The target is a VCBS domain-containing protein from Chromobacterium, and the binder is a 66-residue minibinder.

Target sequence: AKDGTAHDITVVVNGVNDAATFSGNDAGAVTEDLNVSAANTLDYSGKLNVADADQGQASFDTTRVDNKTNNLGSITIDADGNWHYSVDNAKVQYLGQGDTRTEVFTVYAKDGTAHDITVVVNGVND
Starting binder, the first baseline: DKFSREEKIFIIKEMIRFLVRFQLFLQILYDKYKDDDPDFEEAYQNAMQRSVKMQIFLLRLLKKLQ

A model of the two together, with the target as the first chain:
């Protein structure tokens, strides 16, 4: 609706552009045999930010992570966008020097808008 | 085209190797300095993700050439 005042501007109907937007860290790397945890995992932590969700809250759906690739590792994300990738170092021992495995996960804002997090797993020689 | 297909592949592979070694270096620096400077975590994450995104781009380019 339009009026001689600012009223209509809002309204915008056009609010189809209110989907969540993302910024921050959405990519990381781990390296075989480097910084291996006591549980024998390779780990990377990052933080993804989300804004302008349609439901009026900018947060992540912590219950929904999809594997976009055939991933050996896994990822968790909290409502604030802190995410953690982990993979068993034993599963990636097949990688040699110069080999890289790309693992892609899809995470979701509460409004259902998707964003991918990508972790590369780098192999080593020796 | 100034470079043959084979030369392009070689160059891209060398760039990927450089990026992987840079990520290793970043991980070593992070482990050494993460407790000394609270601003280092953000710088580390930014440098790491930019390096990873370039690596992914180069991997896609390599796949198209092979």

Structures and outcomes alike are computed, not measured: each change in binding reflects how a structure prediction model rates the interface of that mutant.

What happens when the binder takes Val20→Ser/Gln27→Leu/Val52→Met/Gln55→Leu? In the baseline, Val20 and Gln27 sit on helix 1, where Val20 touches the target's Asn122 and Gln27 hydrogen-bonds Thr31 and rests on Leu34. On helix 2, Val52 lies against the target's Ala27, Gly28, Ala29 and Val120, while Gln55 hydrogen-bonds Thr100 and Asn122.

The mutant is strongly disfavored by the calculation, and the baseline stays. The model finds no placement it trusts, so there are no new contacts to read. One likely cost is at position 55, where leucine cannot replace glutamine's hydrogen bonds, but four mutations came together and none can be blamed alone.

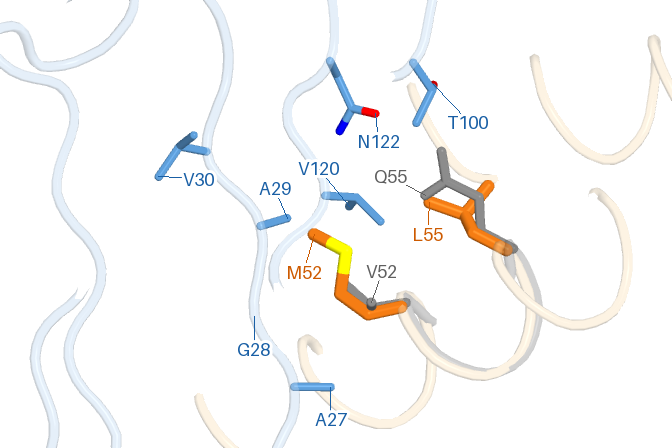
Val52→Met and Gln55→Leu, with the mutant laid onto the baseline's pose: old side chains are gray, new ones orange, and the target's residues, including Ala27, Gly28, Val120 and Asn122, blue. Only one of the repeated predictions is pictured each time, with dashes for its possible hydrogen bonds; the description keeps to bonds found in a majority of the models.

Does the binder tolerate Val20→Leu/Val52→Arg? The first mutation keeps a nonpolar side chain near the target's Asn122. The second puts a long, positively charged one where Val52 meets Ala27, Gly28, Ala29 and Val120.

It comes out far behind in the prediction, again without a dependable pose, and the baseline is unchanged. Arginine's charge and length probably suit this small, mostly nonpolar patch badly, though the pair does not isolate its effect from that of Leu20.

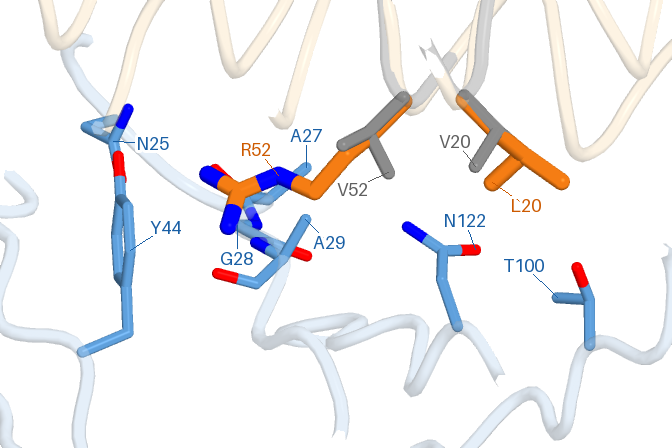
Val52→Arg and Val20→Leu, with the mutant laid onto the baseline's pose, near the target's Ala27, Gly28, Ala29, Tyr44 and Asn122.

What if the new side chains are mostly large? The mutant is Gln27→His/Tyr44→Trp/Val52→Phe/Ile56→Met. Gln27 bonds to the target's Thr31 and touches Leu34; the binder's Tyr44 meets the target's own Tyr44; Val52 covers Ala27, Gly28, Ala29 and Val120; and Ile56 rests on Thr118 and Val120.

This is a much poorer predicted binder, and the baseline holds. No reliable interface remains to compare. Phenylalanine may be too bulky beside the target's alanines and glycine, but the other three mutations could contribute just as well.

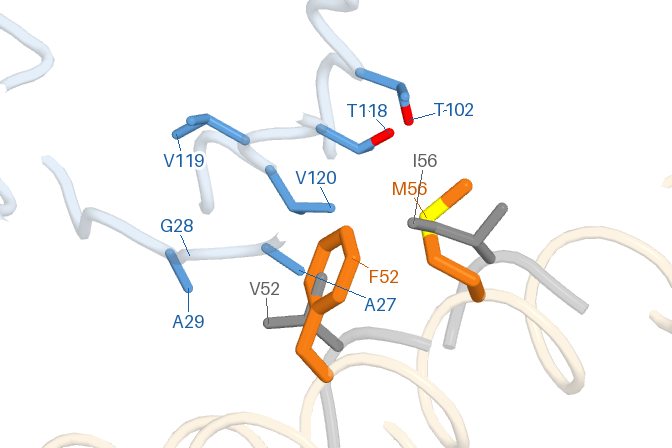
Val52→Phe and Ile56→Met beside the target's Ala27, Gly28, Ala29, Thr118 and Val120.

Can Val20→Phe/Gln45→Lys improve matters? Val20 touches only Asn122 of the target. Gln45, on helix 2, hydrogen-bonds the target's Asn25 through its backbone.

The calculation rates this mutant about level with the baseline, which is kept. Phe20 reaches Asn122, Gly123 and Val124, and the side chain of Lys45 bonds to the backbone of the target's Ser45. The binder's Asn46 gains a hydrogen bond to Asn25, while Gln45's bond to Asn25 and Leu24's contact with Thr31 disappear. The gains and losses plausibly offset each other.

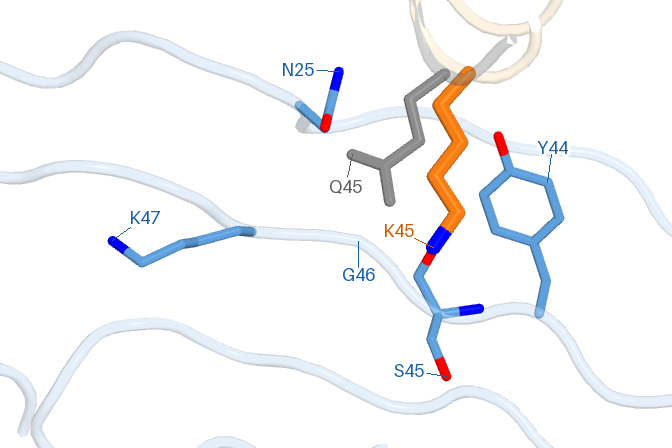
Gln45→Lys near the target's Asn25, Tyr44, Ser45, Gly46 and Lys47.

How does Gln23→Ile/Leu24→Glu/Asp31→Ser/Val52→Phe fare? Three of these mutations are on helix 1: Gln23 hydrogen-bonds the target's Asn122, Leu24 lies against Thr31 and Leu34, and Asp31 only just reaches Asn35. Val52, on helix 2, covers Ala27, Gly28, Ala29 and Val120.

The mutant comes out behind in the prediction and is not carried forward. Its pose is too uncertain for contacts to be listed. Glu24 would set a negative charge near the target's nonpolar Leu34, a likely penalty, but the result belongs to all four mutations together.

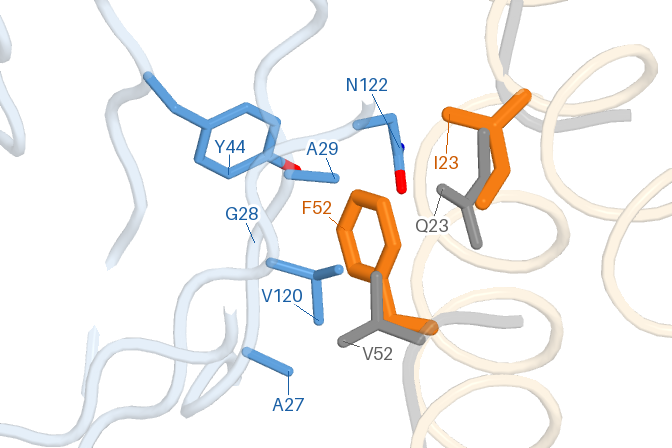
Val52→Phe and Gln23→Ile near the target's Ala27, Gly28, Ala29, Val120 and Asn122.

Is helix 2 open to Lys53→Pro/Gln55→Glu? In the baseline, Lys53 forms a salt bridge with the target's Asp26 and touches Ala27, while Gln55 hydrogen-bonds Thr100 and Asn122.

The answer is a heavy loss: the mutant is strongly disfavored by the calculation, with no trustworthy placement, and the baseline remains. Proline commonly disrupts the middle of a helix, so it may disturb the whole face that helix 2 presents. This mutant alone cannot separate that from the effect of Glu55.

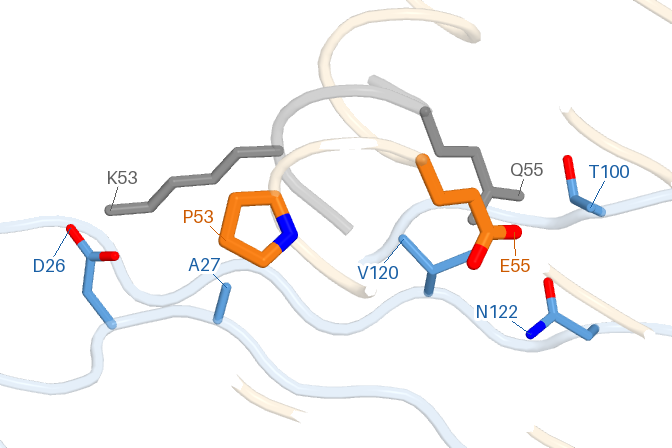
Gln55→Glu and Lys53→Pro near the target's Asp26, Ala27, Thr100, Val120 and Asn122.

What do Met48→Leu/Val52→Gly do? Met48 touches the target's Tyr44. Val52 supplies the nonpolar contact with Ala27, Gly28, Ala29 and Val120, and glycine would remove its side chain altogether.

The pair is a far poorer predicted binder, so the baseline stands. The model no longer docks it with confidence. The loss of valine's side chain is a plausible cause, since Met48→Leu swaps one nonpolar residue for another, but the two are not tested apart.

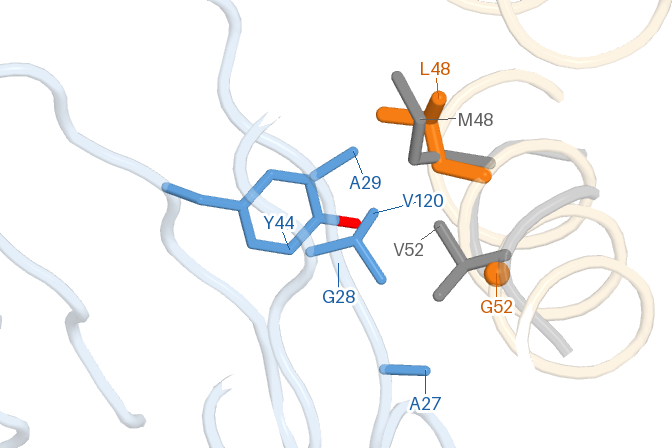
Val52→Gly and Met48→Leu, with the mutant laid onto the baseline's pose, near the target's Ala27, Gly28, Ala29, Tyr44 and Val120.

Would a larger ring near the end of the helix 2 contact surface help? The single mutation is Leu59→Phe, at a position where leucine comes only marginally close to the target's Thr100 and Thr102.

There is little to choose between mutant and baseline in the prediction, and the baseline is retained. Phe59 now makes firm contact with Thr100. That adds no clear advantage, perhaps because one more contact with a small threonine is worth little here.

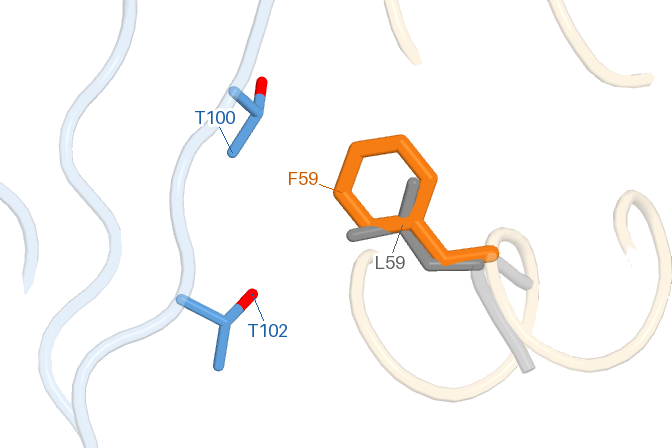
Leu59→Phe beside the target's Thr100 and Thr102.

What does Gln55→Glu do by itself? The glutamine hydrogen-bonds both Thr100 and Asn122 of the target, and glutamate is similar in size but negatively charged.

The calculation sees no real difference, and the baseline stays in place. Glu55 keeps the bond to Thr100 and loses the one to Asn122, while Gln27's backbone gains a hydrogen bond to the target's Asn35. Glutamate can still hydrogen-bond, which may be why it is tolerated. The result also makes proline the likelier culprit in Lys53→Pro/Gln55→Glu.

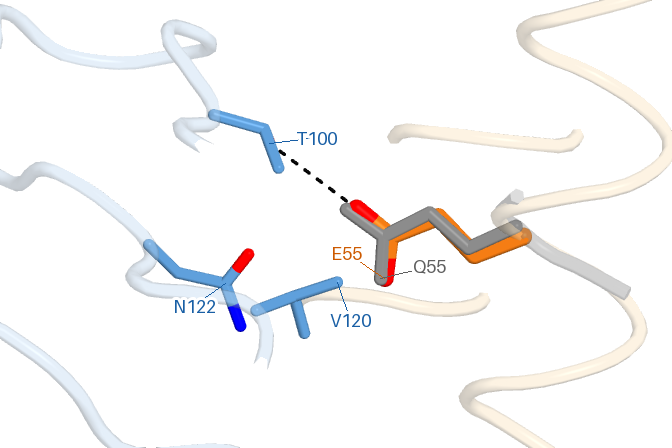
Gln55→Glu near the target's Thr100, Val120 and Asn122.

How much does the side chain at position 23 matter? Gln23→Gly, made alone, removes the group that hydrogen-bonds the target's Asn122 from helix 1.

The mutant is disfavored by the calculation, and the baseline is kept. Its pose can no longer be relied on. Here a single mutation carries the whole effect: glycine cannot make the side-chain hydrogen bond, and it also tends to loosen a helix, so either could explain the loss.

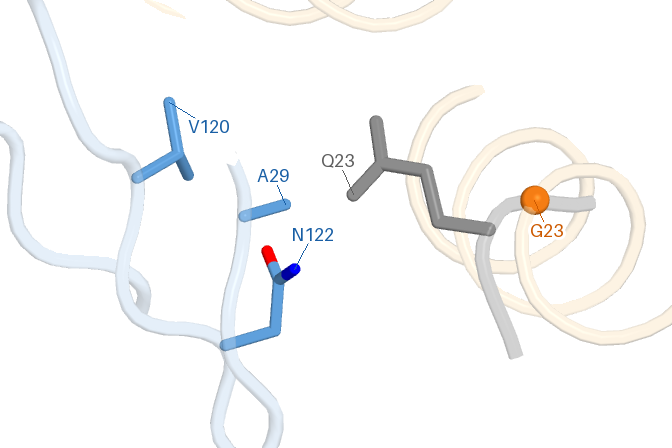
Gln23→Gly near the target's Ala29, Val120 and Asn122.

Can nonpolar side chains replace polar ones around the target's Asp26? The mutant is Gln49→Phe/Lys53→Ile. Gln49 hydrogen-bonds the backbone of Gly24 and Asp26 and touches Asn25 and Ala27; Lys53 forms a salt bridge with Asp26 and also touches Ala27.

Prediction puts the mutant roughly on a par with the baseline, which does not change. Phe49 keeps the contacts with Asn25 and Ala27, and Ile53 keeps Ala27, but the polar links are gone. Gln27's bond to Thr31 and Val52's contact with Val120 vanish too. The contacts do not explain why so many losses cost so little.

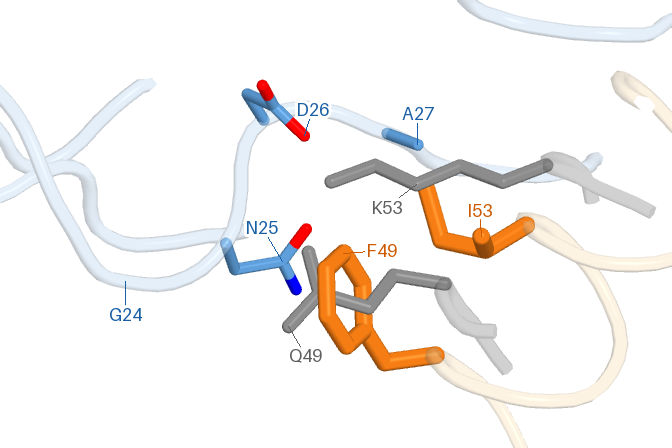
Gln49→Phe and Lys53→Ile near the target's Gly24, Asn25, Asp26 and Ala27.

What does an aromatic ring do at position 24? In Leu24→Phe, the original leucine on helix 1 lies against the target's Thr31 and Leu34.

The mutant is a far better predicted binder and becomes the new baseline. Phe24 still meets Leu34 but loses Thr31, and Gln27's backbone gains a hydrogen bond to Asn35. That same bond appeared with Gln55→Glu without any benefit, so it is not a sufficient explanation. The larger ring may suit Leu34 better, though the contact list alone does not account for so large a gain.

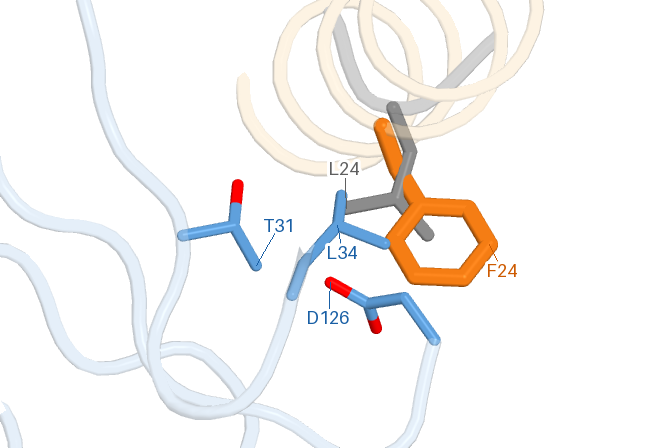
Leu24→Phe near the target's Thr31, Leu34 and Asp126.

Can a residue with no steady target contact still matter? Tyr30→Ile tests one on helix 1, with Phe24 now part of the baseline.

It comes out behind, and the baseline is unchanged. Ile30 has no steady target contact either, yet the surroundings shift: Gln45 gains a hydrogen bond to the target's Tyr44, while Gln27's backbone bond to Asn35 and the contact between the two Tyr44 residues are lost. The effect is presumably indirect, through the binder's own packing.

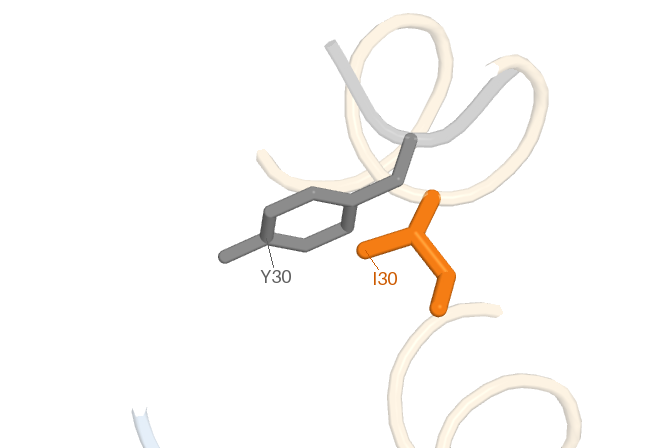
Tyr30→Ile, with no target residue close enough to be drawn.

Do Phe24→Tyr/Asp31→Asn add anything? Phe24 lies against the target's Leu34, and Asp31 touches Asn35. The first mutation adds a hydroxyl to the ring; the second removes a negative charge.

This mutant comes out ahead in the prediction and becomes the baseline. Tyr24 touches Leu34 and Val124, and Asn31 adds a hydrogen bond to Asn35. Gln27 also reaches Val30, and Gln49 bonds to the backbone of Ala27. Neutral asparagine may pair more readily with Asn35 than aspartate does, but the gain belongs to the pair.

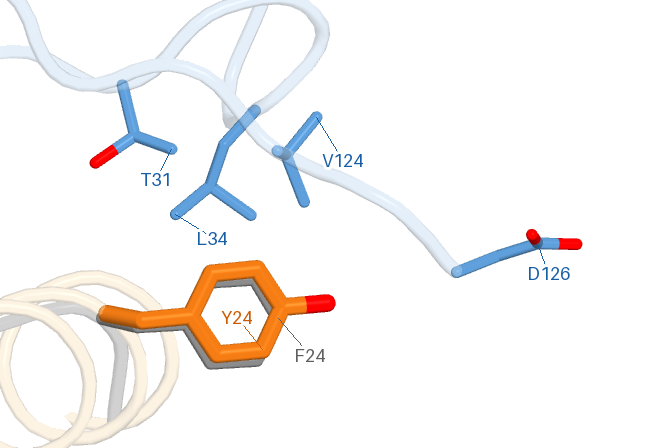
Phe24→Tyr near the target's Thr31, Leu34, Val124 and Asp126.

What if two well-connected glutamines become nonpolar, as in Gln27→Ile/Gln49→Leu? Gln27 bonds through its side chain to Thr31 and the backbone of Ala29, and through its own backbone to Asn35, and it touches Val30 and Leu34. Gln49 bonds to the backbone of Gly24, Asp26 and Ala27 and touches Asn25 and Ala27.

The calculation disfavors this mutant heavily, and the baseline stays. Ile27 keeps only Leu34; Leu49 keeps Asn25 and Ala27 without the hydrogen bonds. Contacts from Asn31 to Asn35 and between the two Tyr44 residues go as well, as does Gln45's bond to Asn25. Lost hydrogen bonding is a likely factor, but the share of each mutation is unknown.

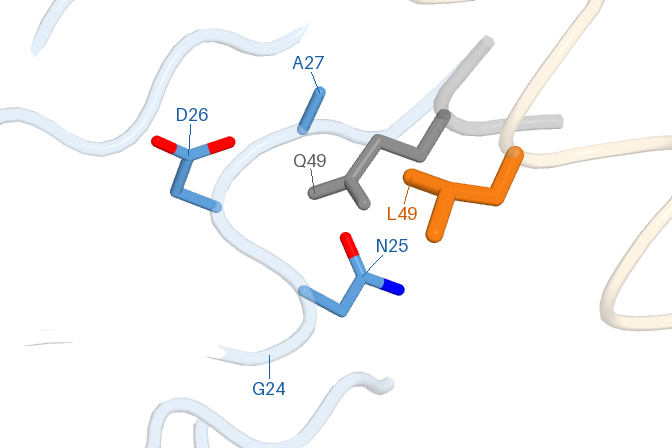
Gln49→Leu near the target's Gly24, Asn25, Asp26 and Ala27.

And Tyr24→Asn/Gln27→Leu/Gln49→Arg/Gln55→His? Tyr24 touches Leu34 and Val124, Gln27 and Gln49 have the bonds just described, and Gln55 hydrogen-bonds Thr100 and Asn122.

The mutant is favored by the calculation and becomes the baseline. Asn24 hydrogen-bonds Thr31 and touches Leu34. Leu27 meets Val30, Leu34 and the target's Tyr44, and keeps the backbone bond to Asn35. Arg49 forms a salt bridge with Asp26, and His55 keeps Thr100 but not Asn122. Gln23 now reaches Ala29, while Val52 loses that residue and Lys53 loses Ala27. Opposite charges at Arg49 and Asp26 offer one plausible reason, but the four mutations share the credit.

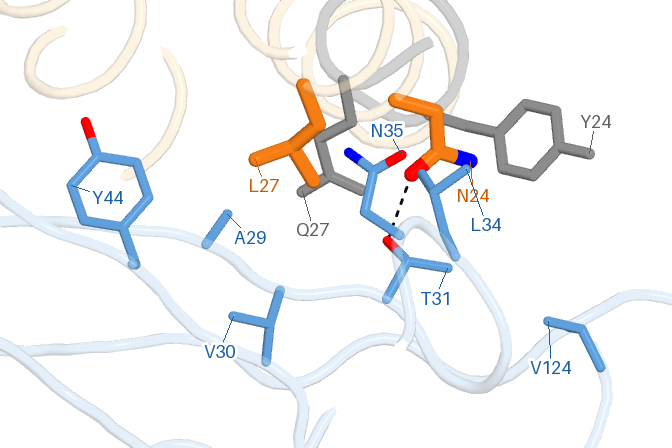
Gln27→Leu and Tyr24→Asn near the target's Val30, Thr31, Leu34, Asn35 and Tyr44.

Does the shape of the nonpolar residue at position 56 matter? Ile56→Leu rearranges a side chain of the same size that rests on the target's Thr118 and Val120.

The two are nearly indistinguishable in the prediction, so the baseline stands. Leu56 keeps both contacts and adds Thr102. Similar size and polarity probably explain the near tie.

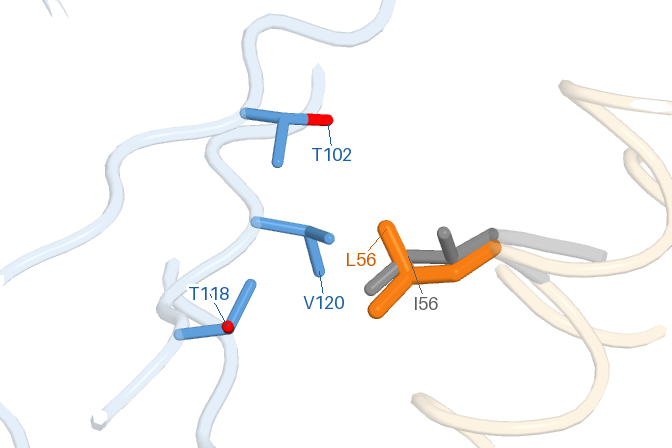
Ile56→Leu near the target's Thr102, Thr118 and Val120.

Which design is the overall best? It is the mutant that brought in Asn24, Leu27, Arg49 and His55, on top of the Asn31 it inherited. It is predicted to be far better than the starting binder.

Best design: DKFSREEKIFIIKEMIRFLVRFQNFLLILYNKYKDDDPDFEEAYQNAMRRSVKMHIFLLRLLKKLQ

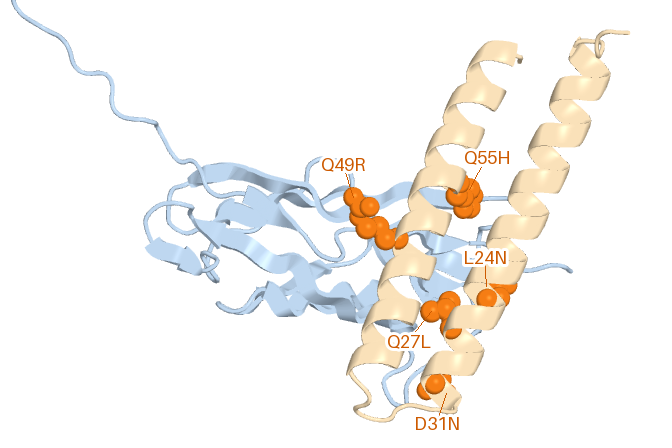
The whole complex, with the target pale blue, the binder pale orange, and the side chains that differ from the start shown as orange spheres.

What, then, does this target want from a binder? The predictions favor two helices with different jobs. On helix 2, Val52 faces the target's Ala27, Gly28 and Val120, and a compact nonpolar side chain seems to belong there: every mutant replacing it with methionine, arginine, phenylalanine or glycine loses, though always alongside other mutations. Position 56 wants a nonpolar residue against Thr118 and Val120, and isoleucine and leucine serve about equally well.

Around the target's Asp26, positive charge is a sensible choice. Arg49 and Lys53 both pair with it in the best design, although the near tie of Gln49→Phe/Lys53→Ile shows that such links are not strictly required. Position 55 suits a side chain that can hydrogen-bond Thr100: glutamine and glutamate rate alike, histidine belongs to a winning group, and leucine appears only in a losing one.

On helix 1, Gln23 deserves keeping for Asn122, since glycine there loses on its own. Position 24 faces Thr31 and Leu34. Phenylalanine clearly beats leucine there, and tyrosine and then asparagine arrive in improving groups, while glutamate appears only in a losing one. Leucine at 27 depends on its company, failing in one group and succeeding in another. Asn31 suits Asn35, and Tyr30 is worth preserving even without a steady contact of its own.

What is best avoided is bulk, charge or a missing side chain at position 52, and probably proline within helix 2. Extra contacts are also a poor guide by themselves: Leu59→Phe and Ile56→Leu each gain one without a clear predicted benefit.